The target was an S24 family peptidase from Litorimonas, and the binder was a nanobody.

Target sequence: MLSAIKVEGDSMSPTLCNGDYIVIIKPRSIRAGLIFVINHPRLGCIVKRLETIGESELWFKGDNPISTSSLKIGPVQQEMLRGRAILAITPKGIKRL

Starting nanobody, with residues numbered straight along the chain, as in the target: EVQLQASGGGFVQPGGSLRLSCAASGYSSNLLLIGWFRQAPGKEREFVSAIMASRDGRTYYADSVKGRFTISRDNSKNTVYLQMNSLRAEDTATYYCAPIILDTSNYPDDDDDYWGQGTQVTVSS

The predicted pose of the binder on its target:
């Protein structure tokens, strides 16, 4: 069984658009450039791209140039990662992430 | 909950064909797609094809299999098929079918991804 989550908002535009679905798996691989779903204590369930791996924390950004900066998201602990997004299901088709 | 059983693998020569079956049992109102994935030794699992659970039955294919593989569904048998034609050595893998479930929960899912038993496809001269 694989889980899918509906994308809400435009912070990952144009990579992910509002209304797309993403398929997630357990976040075993953590590398810059991968996309994760985060259970953020302040922001709730958000989807962002891993920008920088710090010594004990992770820094994320949205792909939309006008979206929330990594500073506004703040440091993310690995335990906050709900899943790694591996596929987008869009009106144009399924794409690999 | 939906349970899937993959079958139909085997040995085949390059250029040959196989049809894989994914028999479904159970129910989930949140079932979005049934997907085929494959894994070759030493590689990550990769997406192959998927079909919407909805009645429009929209289909999706990875670029590497477009034009060679066809996914279809027989609702009277609760079975999804993957017809694999023009098989190549790079198609050698264990093939898995998995339900893709819309998850509206905010809770972390700490379970392993539920792939079930796969079916081996070996393409060799």
């Amino acid at each position: 069984m694989l889980s899918a989550i509906k994308v809400e908002g435009d912070s990952m535009s144009p990579t992910l658009c509002n209304g797309d679905y993403i398929v997630i798996i357990k976040p075993r691989s953590i590398r810059a450039g991968l996309i994760f779903v985060i259970n953020h204590p302040r922001l709730g369930c958000i989807v962002k791209r891993l920008e920088t791996i710090g010594e004990s924390e992770l820094w994320f950004k949205g792909d939309n140039p006008i979206s929330t900066s990594s500073l506004k998201i703040g440091p993310v602990q690995q335990e906050m990662l709900r899943g790694r997004a591996i596929l987008a299901i869009t009106p144009k088709g399924i794409k690999r992430l | 909950e939906v349970q899937l059983q993959a079958s139909g693998g085997g040995f085949v020569q390059p250029g040959g064909s196989l049809r894989l079956s994914c028999a479904a049992s159970g129910y989930s109102s949140n079932l979005l797609l049934i997907g085929w994935f494959r894994q070759a030794p030493g590689k990550e699992r990769e997406f192959v094809s998927a079909i919407m659970a909805s009645r429009d039955g929209r289909t999706y294919y990875a670029d590497s299999v477009k034009g060679r593989f066809t996914i279809s569904r027989d609702n009277s048998k609760n079975t999804v098929y993957l017809q694999m034609n023009s098989l190549r050595a790079e198609d050698t893998a264990t093939y898995y079918c998995a339900p893709i479930i819309l998850d509206t929960s905010n809770y972390p899912d700490d379970d392993d991804d539920y792939w079930g038993q796969g079916t081996q496809v070996t393409v060799s001269s």

Nothing here was tested at the bench: the structures, and every effect on binding, came from computer predictions.

The first candidate carried one change, L32V, in the CDR1 loop of the binder. Compared with the template, which was still the starting design, its predicted effect was negative. In the template, L32 rested against the target's Y21, an aromatic residue on a strand. V32 held no lasting contact with the target. Valine is shorter than leucine, so it probably could not fill the same space beside that ring. The template stayed as it was.

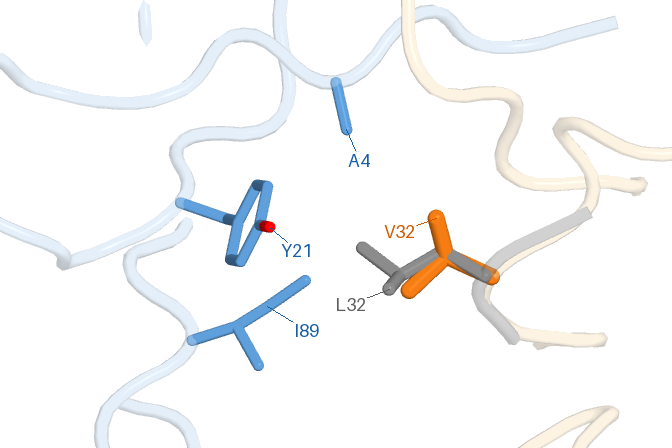
Close-up of L32V, with the old side chain in gray, the new one in orange and the target's A4, Y21 and I89 in blue. Throughout, dashed lines are the polar contacts of just the one model drawn; the description keeps to bonds found in a majority of the models.

The next candidate moved to the long CDR3 loop, with the change D113M. The predicted effect was negative here too. In this template D113 had no stable partner on the target, and M113 managed only a glancing touch on the target's M1. On paper that looks like a tiny gain in contact, so the contacts do not explain the drop. D113 was kept.

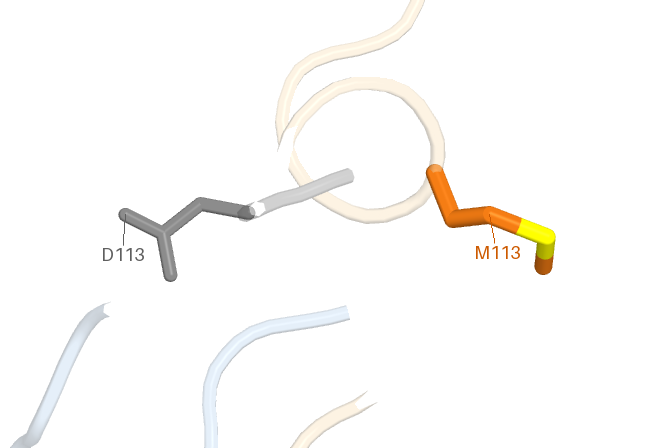
Close-up of D113M, with the old binder laid onto the new pose; no target residue is close enough to be drawn.

Then came I100W, also in CDR3. The predicted effect was strongly negative. I100 had been tucked against the target's L2 and V23, two hydrophobic strand residues. With tryptophan there, the model could not settle on a pose it trusted, so there are no new contacts to read. The likeliest reason is size: tryptophan is far bulkier than isoleucine, and the space may not have allowed for it. The template still had I100.

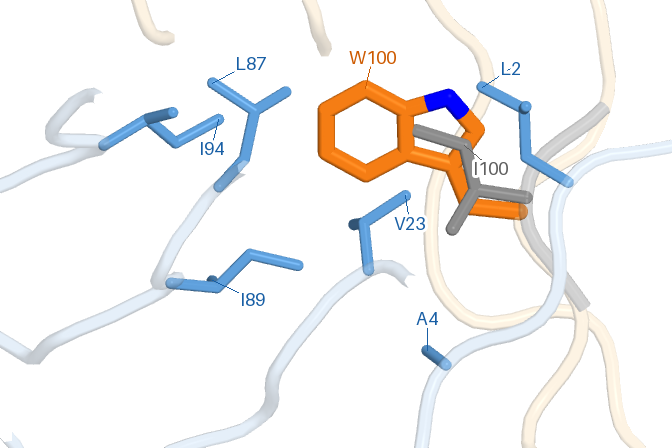
Close-up of I100W, with the target's L2, A4, V23, L87, I89 and I94 drawn.

The following candidate also put a tryptophan into CDR3, this time as D110W. Its predicted effect was positive. That may seem odd, because D110 had formed a salt bridge with K26, a loop residue of the target, and W110 only grazed that same lysine. A charge pair was given up and little visible contact replaced it, so the contacts leave this gain unexplained. W110 was carried forward into the template.

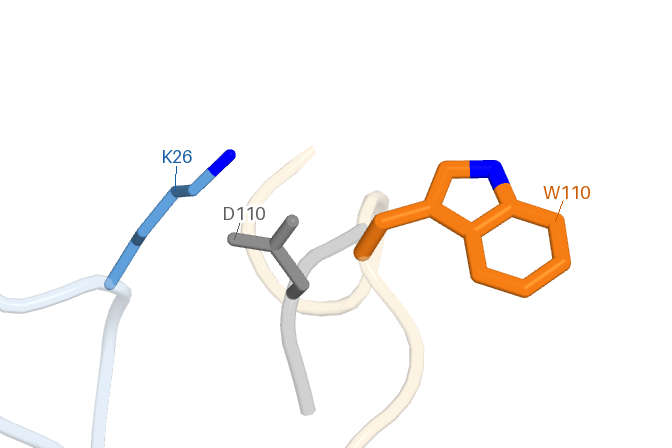
Close-up of D110W, with the target's K26 drawn.

Next, two changes were made together: R58K in CDR2 and N106S in CDR3. For the pair, the predicted effect was negative. K58 kept what R58 had been doing, a side-chain hydrogen bond to the backbone of the target's P91. S106 gained a hydrogen bond, made through its own backbone, to the target's N39 and R82, where N106 had barely made contact. The binder's D103 also settled against the target's S3. Nothing in that picture accounts for the loss, and the pair does not say which change was to blame. Neither was kept.

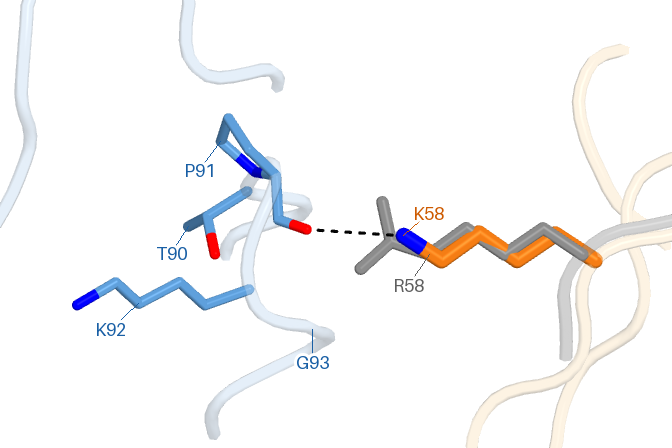
Close-up of R58K, with the target's T90, P91, K92 and G93 drawn.

The talk now returns to position 113, with D113S. Against the template, which by then contained W110, the predicted effect was negative. D113 now had real work to do: it lay against the target's I25 and formed a salt bridge with R28 on a target loop. S113 had no stable contact at all. Elsewhere, W110 gained contact with the target's I24, while the binder's framework residue E44 lost a salt bridge with the target's R31. Serine carries no charge, so losing the attraction to R28 is a reasonable explanation. D113 remained.

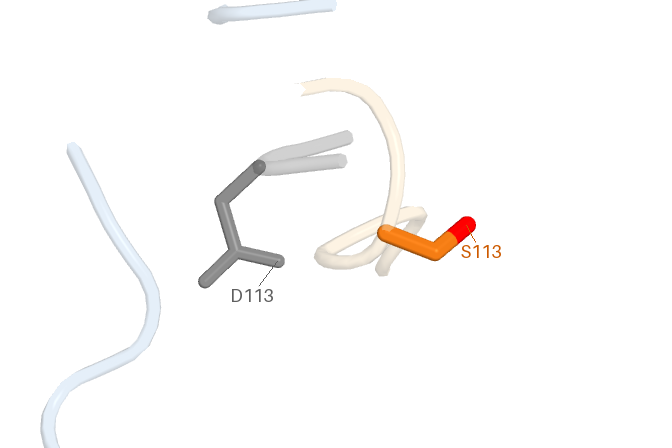
Close-up of D113S, with the old binder laid onto the new pose; no target residue is close enough to be drawn.

Another double came next, Y107F with D111L, both in CDR3. The predicted effect was positive. Y107 had no lasting contact before, and F107 now lay against the target's N39 and C45. D111 had only brushed the target's M1, whereas L111 sat against I24, a hydrophobic strand residue. One thing was lost: the hydrogen bond from the backbone of S105 to the target's R82. Swapping a charged side chain for a greasy one beside I24 probably helped, but the two changes were never separated, so they share the credit. Both F107 and L111 joined W110 in the template.

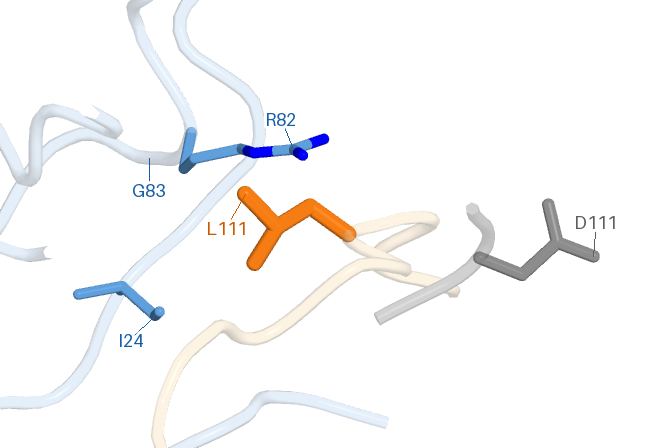
Close-up of D111L, with the old binder laid onto the new pose and the target's I24, R82 and G83 drawn.

The next candidate paired P99F with Y114D, again in CDR3. Its predicted effect was negative. P99 had rested on the target's M1 and shared a backbone-to-backbone hydrogen bond with L2. F99 kept that hydrogen bond but lost the contact with M1. Y114 had its own backbone-to-backbone hydrogen bond with M1, and D114 was left with only a faint touch there. Both changes thus loosened the hold on the end of the target's first strand, which may be why the candidate fell behind, though the pair cannot divide the blame. The template kept P99 and Y114.

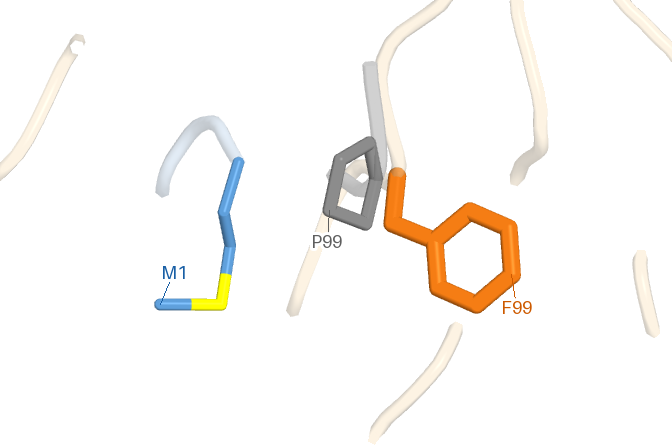
Close-up of P99F, with the target's M1 drawn.

P108D followed, a single change in CDR3. The predicted effect was negative. P108 had only light contact with the target's I5 and R82, and D108 had no stable contact. Meanwhile W110 moved into contact with R82. The losses listed are small and partly offset, so the contacts give no clear reason for the result. P108 stayed in the template.

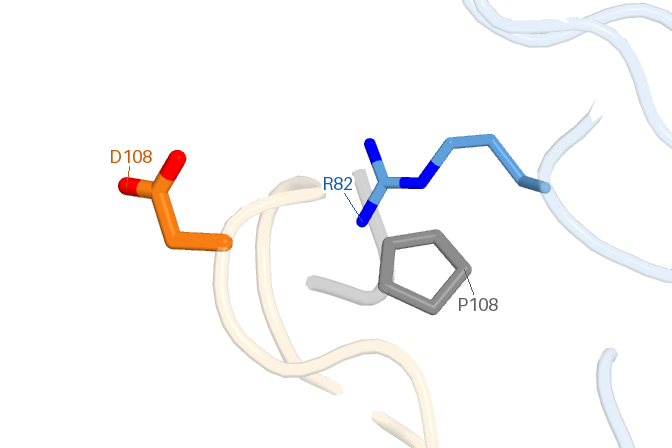
Close-up of P108D, with the old binder laid onto the new pose and the target's R82 drawn.

At position 114 again, the candidate was Y114S, on its own this time. The predicted effect was neutral, about level with the template. S114 kept the backbone-to-backbone hydrogen bond with the target's M1 that Y114 had made. Since that bond does not run through the side chain, it makes sense that a much smaller residue could be tolerated. With no gain to carry forward, Y114 was retained.

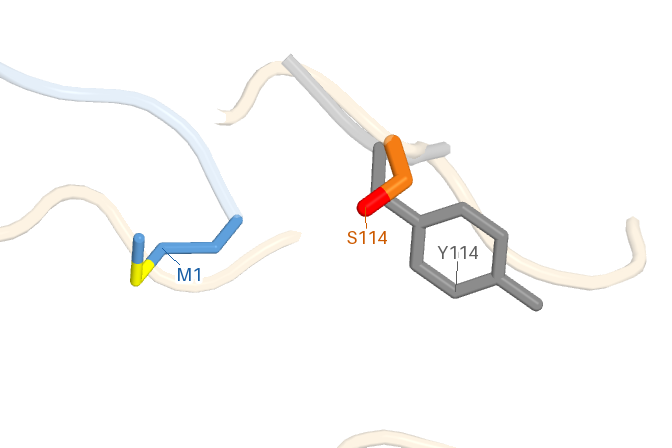
Close-up of Y114S, with the target's M1 drawn.

Two changes then arrived together, L33P in CDR1 and L111I in CDR3. The predicted effect was strongly negative. In the template, L33 lay against the target's I89 and L111 against I24. For the candidate, the model gave no pose worth trusting, so neither new side chain can be placed. Proline restricts the backbone, which might have disturbed CDR1, but the double cannot show whether that, the isoleucine or the combination did the harm. Both leucines were kept.

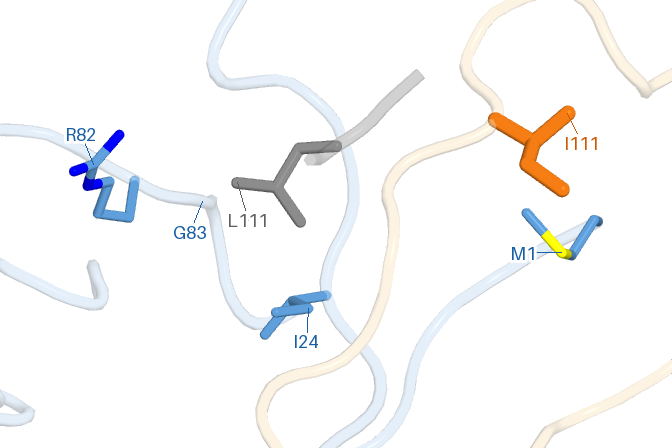
Close-up of L111I, with the variant laid onto the earlier design's pose and the target's M1, I24, R82 and G83 drawn.

I101W was the next candidate, in the middle of CDR3. The predicted effect was strongly negative. Yet the listed contacts did not change: both I101 and W101 lay against the target's M1 and formed backbone-to-backbone hydrogen bonds with L2 and A4. The contacts therefore do not explain the drop. Tryptophan's much greater bulk is a possible cause, though no clash was recorded. I101 stayed.

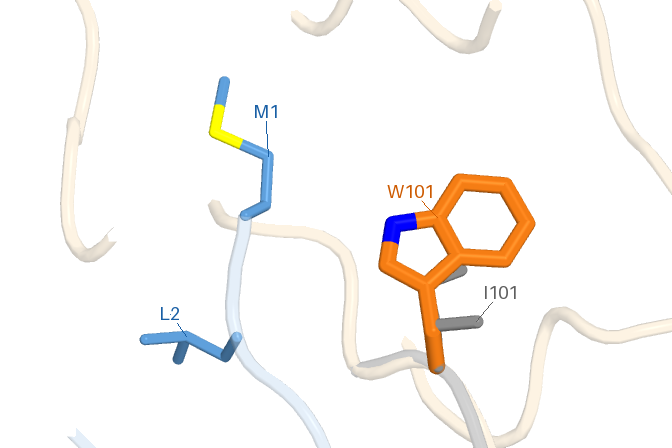
Close-up of I101W, with the target's M1 and L2 drawn.

The same position was then given a gentler change, I101V. The predicted effect was neutral. V101 kept the contact with the target's M1 and the backbone-to-backbone hydrogen bonds with L2 and A4. Valine is also a branched hydrophobic residue, only slightly smaller than isoleucine, which fits with the lack of a difference. The template did not change.

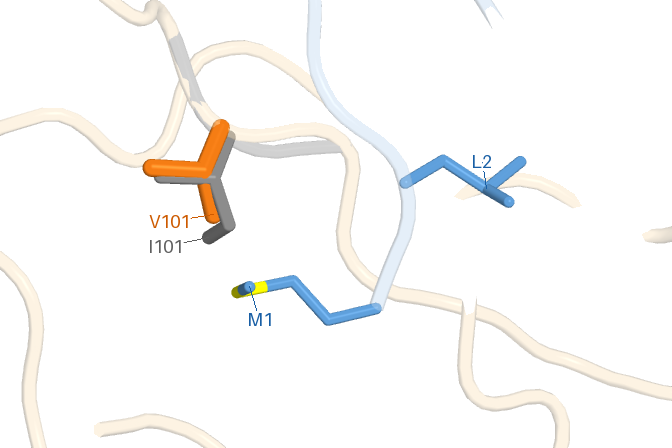
Close-up of I101V, with the target's M1 and L2 drawn.

Back at position 99, the candidate was P99L. The predicted effect was strongly negative. P99 had been resting on the target's M1 and sharing a backbone-to-backbone hydrogen bond with L2; with leucine, the model reached no reliable pose. Leucine is hydrophobic too, so greasiness alone does not seem to be what matters here. Proline's stiffness may help hold the loop in shape. P99 was kept.

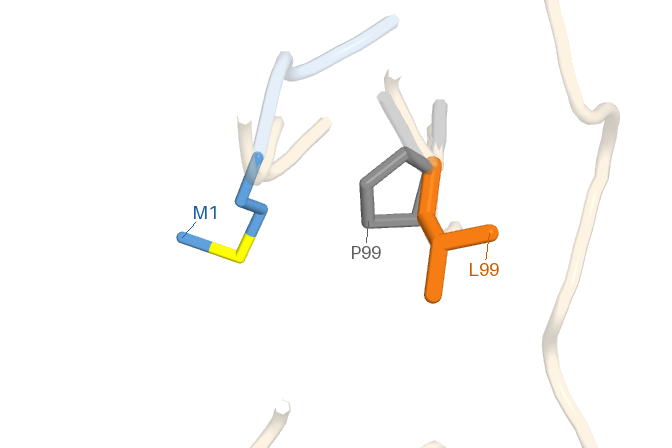
Close-up of P99L, with the variant laid onto the earlier design's pose and the target's M1 drawn.

D103I came next, also in CDR3. The predicted effect was positive. D103 had a backbone-to-backbone hydrogen bond with the target's A4, and I103 preserved it. The new side chain also lay against the target's S3 and I5. Nearby, the binder's L102 gained contact with A4, and F107 gained contact with I24. An uncharged, hydrophobic side chain probably suits a spot beside I5 better than an aspartate does. I103 entered the template, alongside F107, W110 and L111.

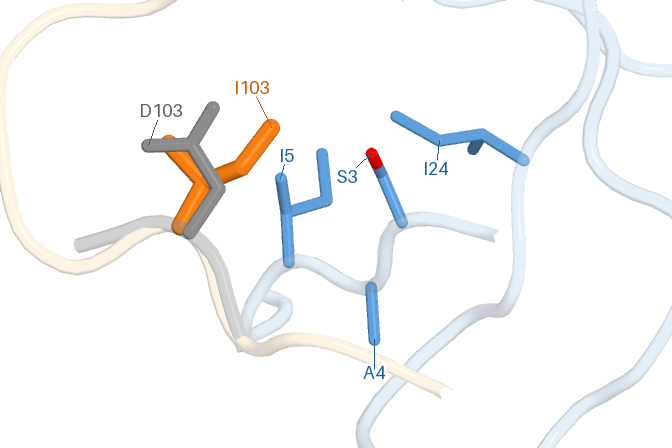
Close-up of D103I, with the target's S3, A4, I5 and I24 drawn.

Position 113 was changed once more, to D113F. Against the new template, the predicted effect was strongly negative. D113 had been lying against the target's I25 and K26, with a side-chain hydrogen bond to the backbone of K26 and a salt bridge with R28. F113 turned to M1 and L2 instead. W110 gained contact with I24, I25 and K26, but E44 lost its salt bridge with R31, L102 lost A4, and L111 lost I24. Phenylalanine has no charge to offer R28, and the added hydrophobic contact apparently did not make up for that. D113 stayed in place.

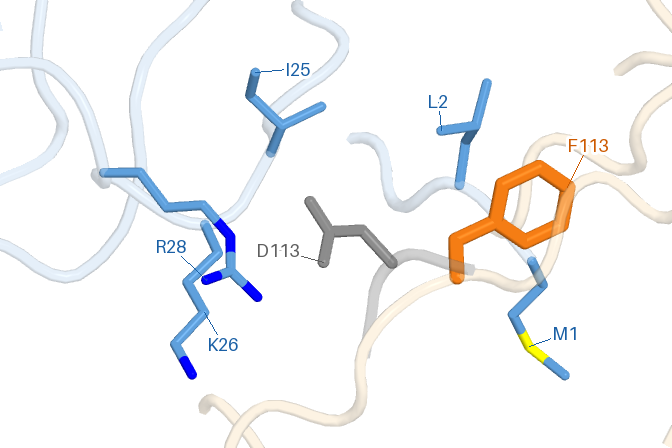
Close-up of D113F, with the target's M1, L2, I25, K26 and R28 drawn.

Y114F was the next candidate, at the familiar position 114. The predicted effect was neutral. F114 kept both the backbone-to-backbone hydrogen bond with the target's M1 and the side-chain contact with that methionine. The only thing removed was tyrosine's hydroxyl group, which apparently contributed little. The template kept its tyrosine.

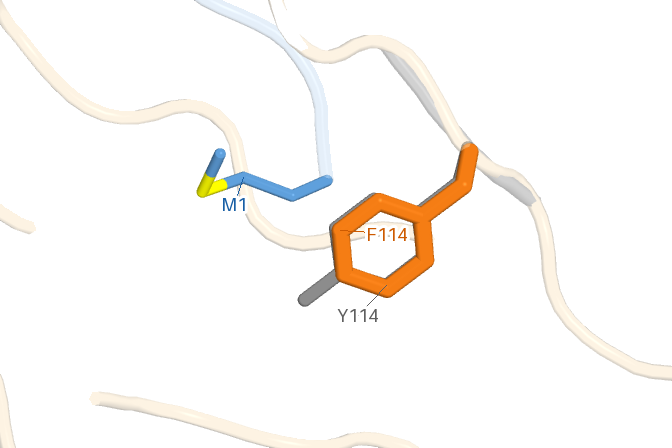
Close-up of Y114F, with the target's M1 drawn.

The last candidate combined R58F in CDR2 with P108V in CDR3. The predicted effect was strongly negative. R58 had made a side-chain hydrogen bond to the backbone of the target's P91; F58, which cannot make one, had no stable contact. P108's light touch on R82 disappeared with V108, although W110 gained contact with R82. Further along CDR3, L102 lost A4, F107 lost I24 and L111 lost I25. The missing hydrogen bond may be part of the story, but the two changes cannot be told apart. Neither was kept.

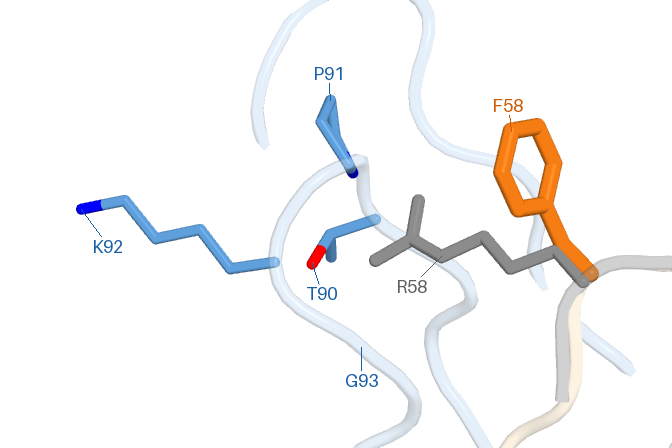
Close-up of R58F, with the target's T90, P91, K92 and G93 drawn.

The best design overall was therefore the template holding D103I, Y107F, D110W and D111L, with a large predicted improvement over the start.

Final sequence: EVQLQASGGGFVQPGGSLRLSCAASGYSSNLLLIGWFRQAPGKEREFVSAIMASRDGRTYYADSVKGRFTISRDNSKNTVYLQMNSLRAEDTATYYCAPIILITSNFPDWLDDYWGQGTQVTVSS

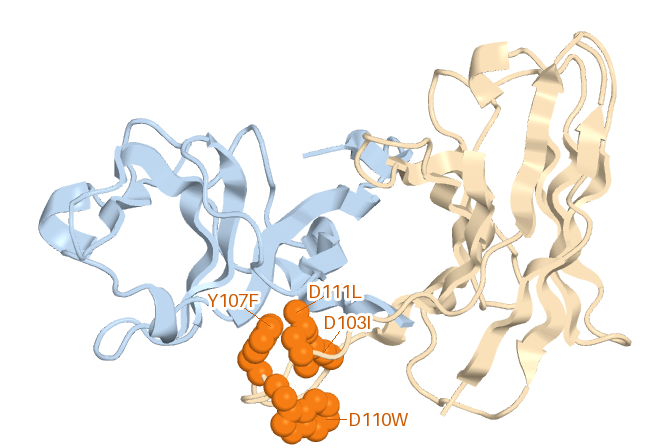
The whole final complex, with the target in pale blue, the binder in pale orange and the side chains that differ from the start as orange spheres.

So what does this target want from a binder? Mostly, the predictions favor a hydrophobic CDR3 laid along its strands, near M1, L2, A4, I5, I24 and I25. Position 103 favored isoleucine over aspartate. Phenylalanine at 107 and leucine at 111 were favored as a pair, with their separate shares unknown. Position 110 favored tryptophan, for reasons the contacts did not reveal.

Size matters as much as greasiness. Positions 100 and 101 favored a medium-sized aliphatic side chain over tryptophan, and at 101 valine served about as well as isoleucine. In CDR1, leucine was favored over valine at 32, beside Y21. L33 met I89, but it was only tested alongside another change. At 99, proline was favored over leucine, and the phenylalanine double pointed the same way.

The target also has a basic side. D113, facing K26 and R28, was favored over methionine, serine and phenylalanine, so a negative charge looks worth keeping there. E44 paired with R31 and R84 in the final model, but was never changed itself. R58 reached the backbone of P91, and both doubles that replaced it did worse, which is a hint and not proof. P108 was favored over aspartate, while valine there was tried only in a double. Position 114 was forgiving: serine and phenylalanine matched tyrosine, and aspartate appeared only in a losing pair.

For this target, then, the predictions favor hydrophobic side chains of the right size along the strands and a negative charge by the basic loop. They disfavor tryptophan at 100 or 101, and the loss of the aspartate at 113.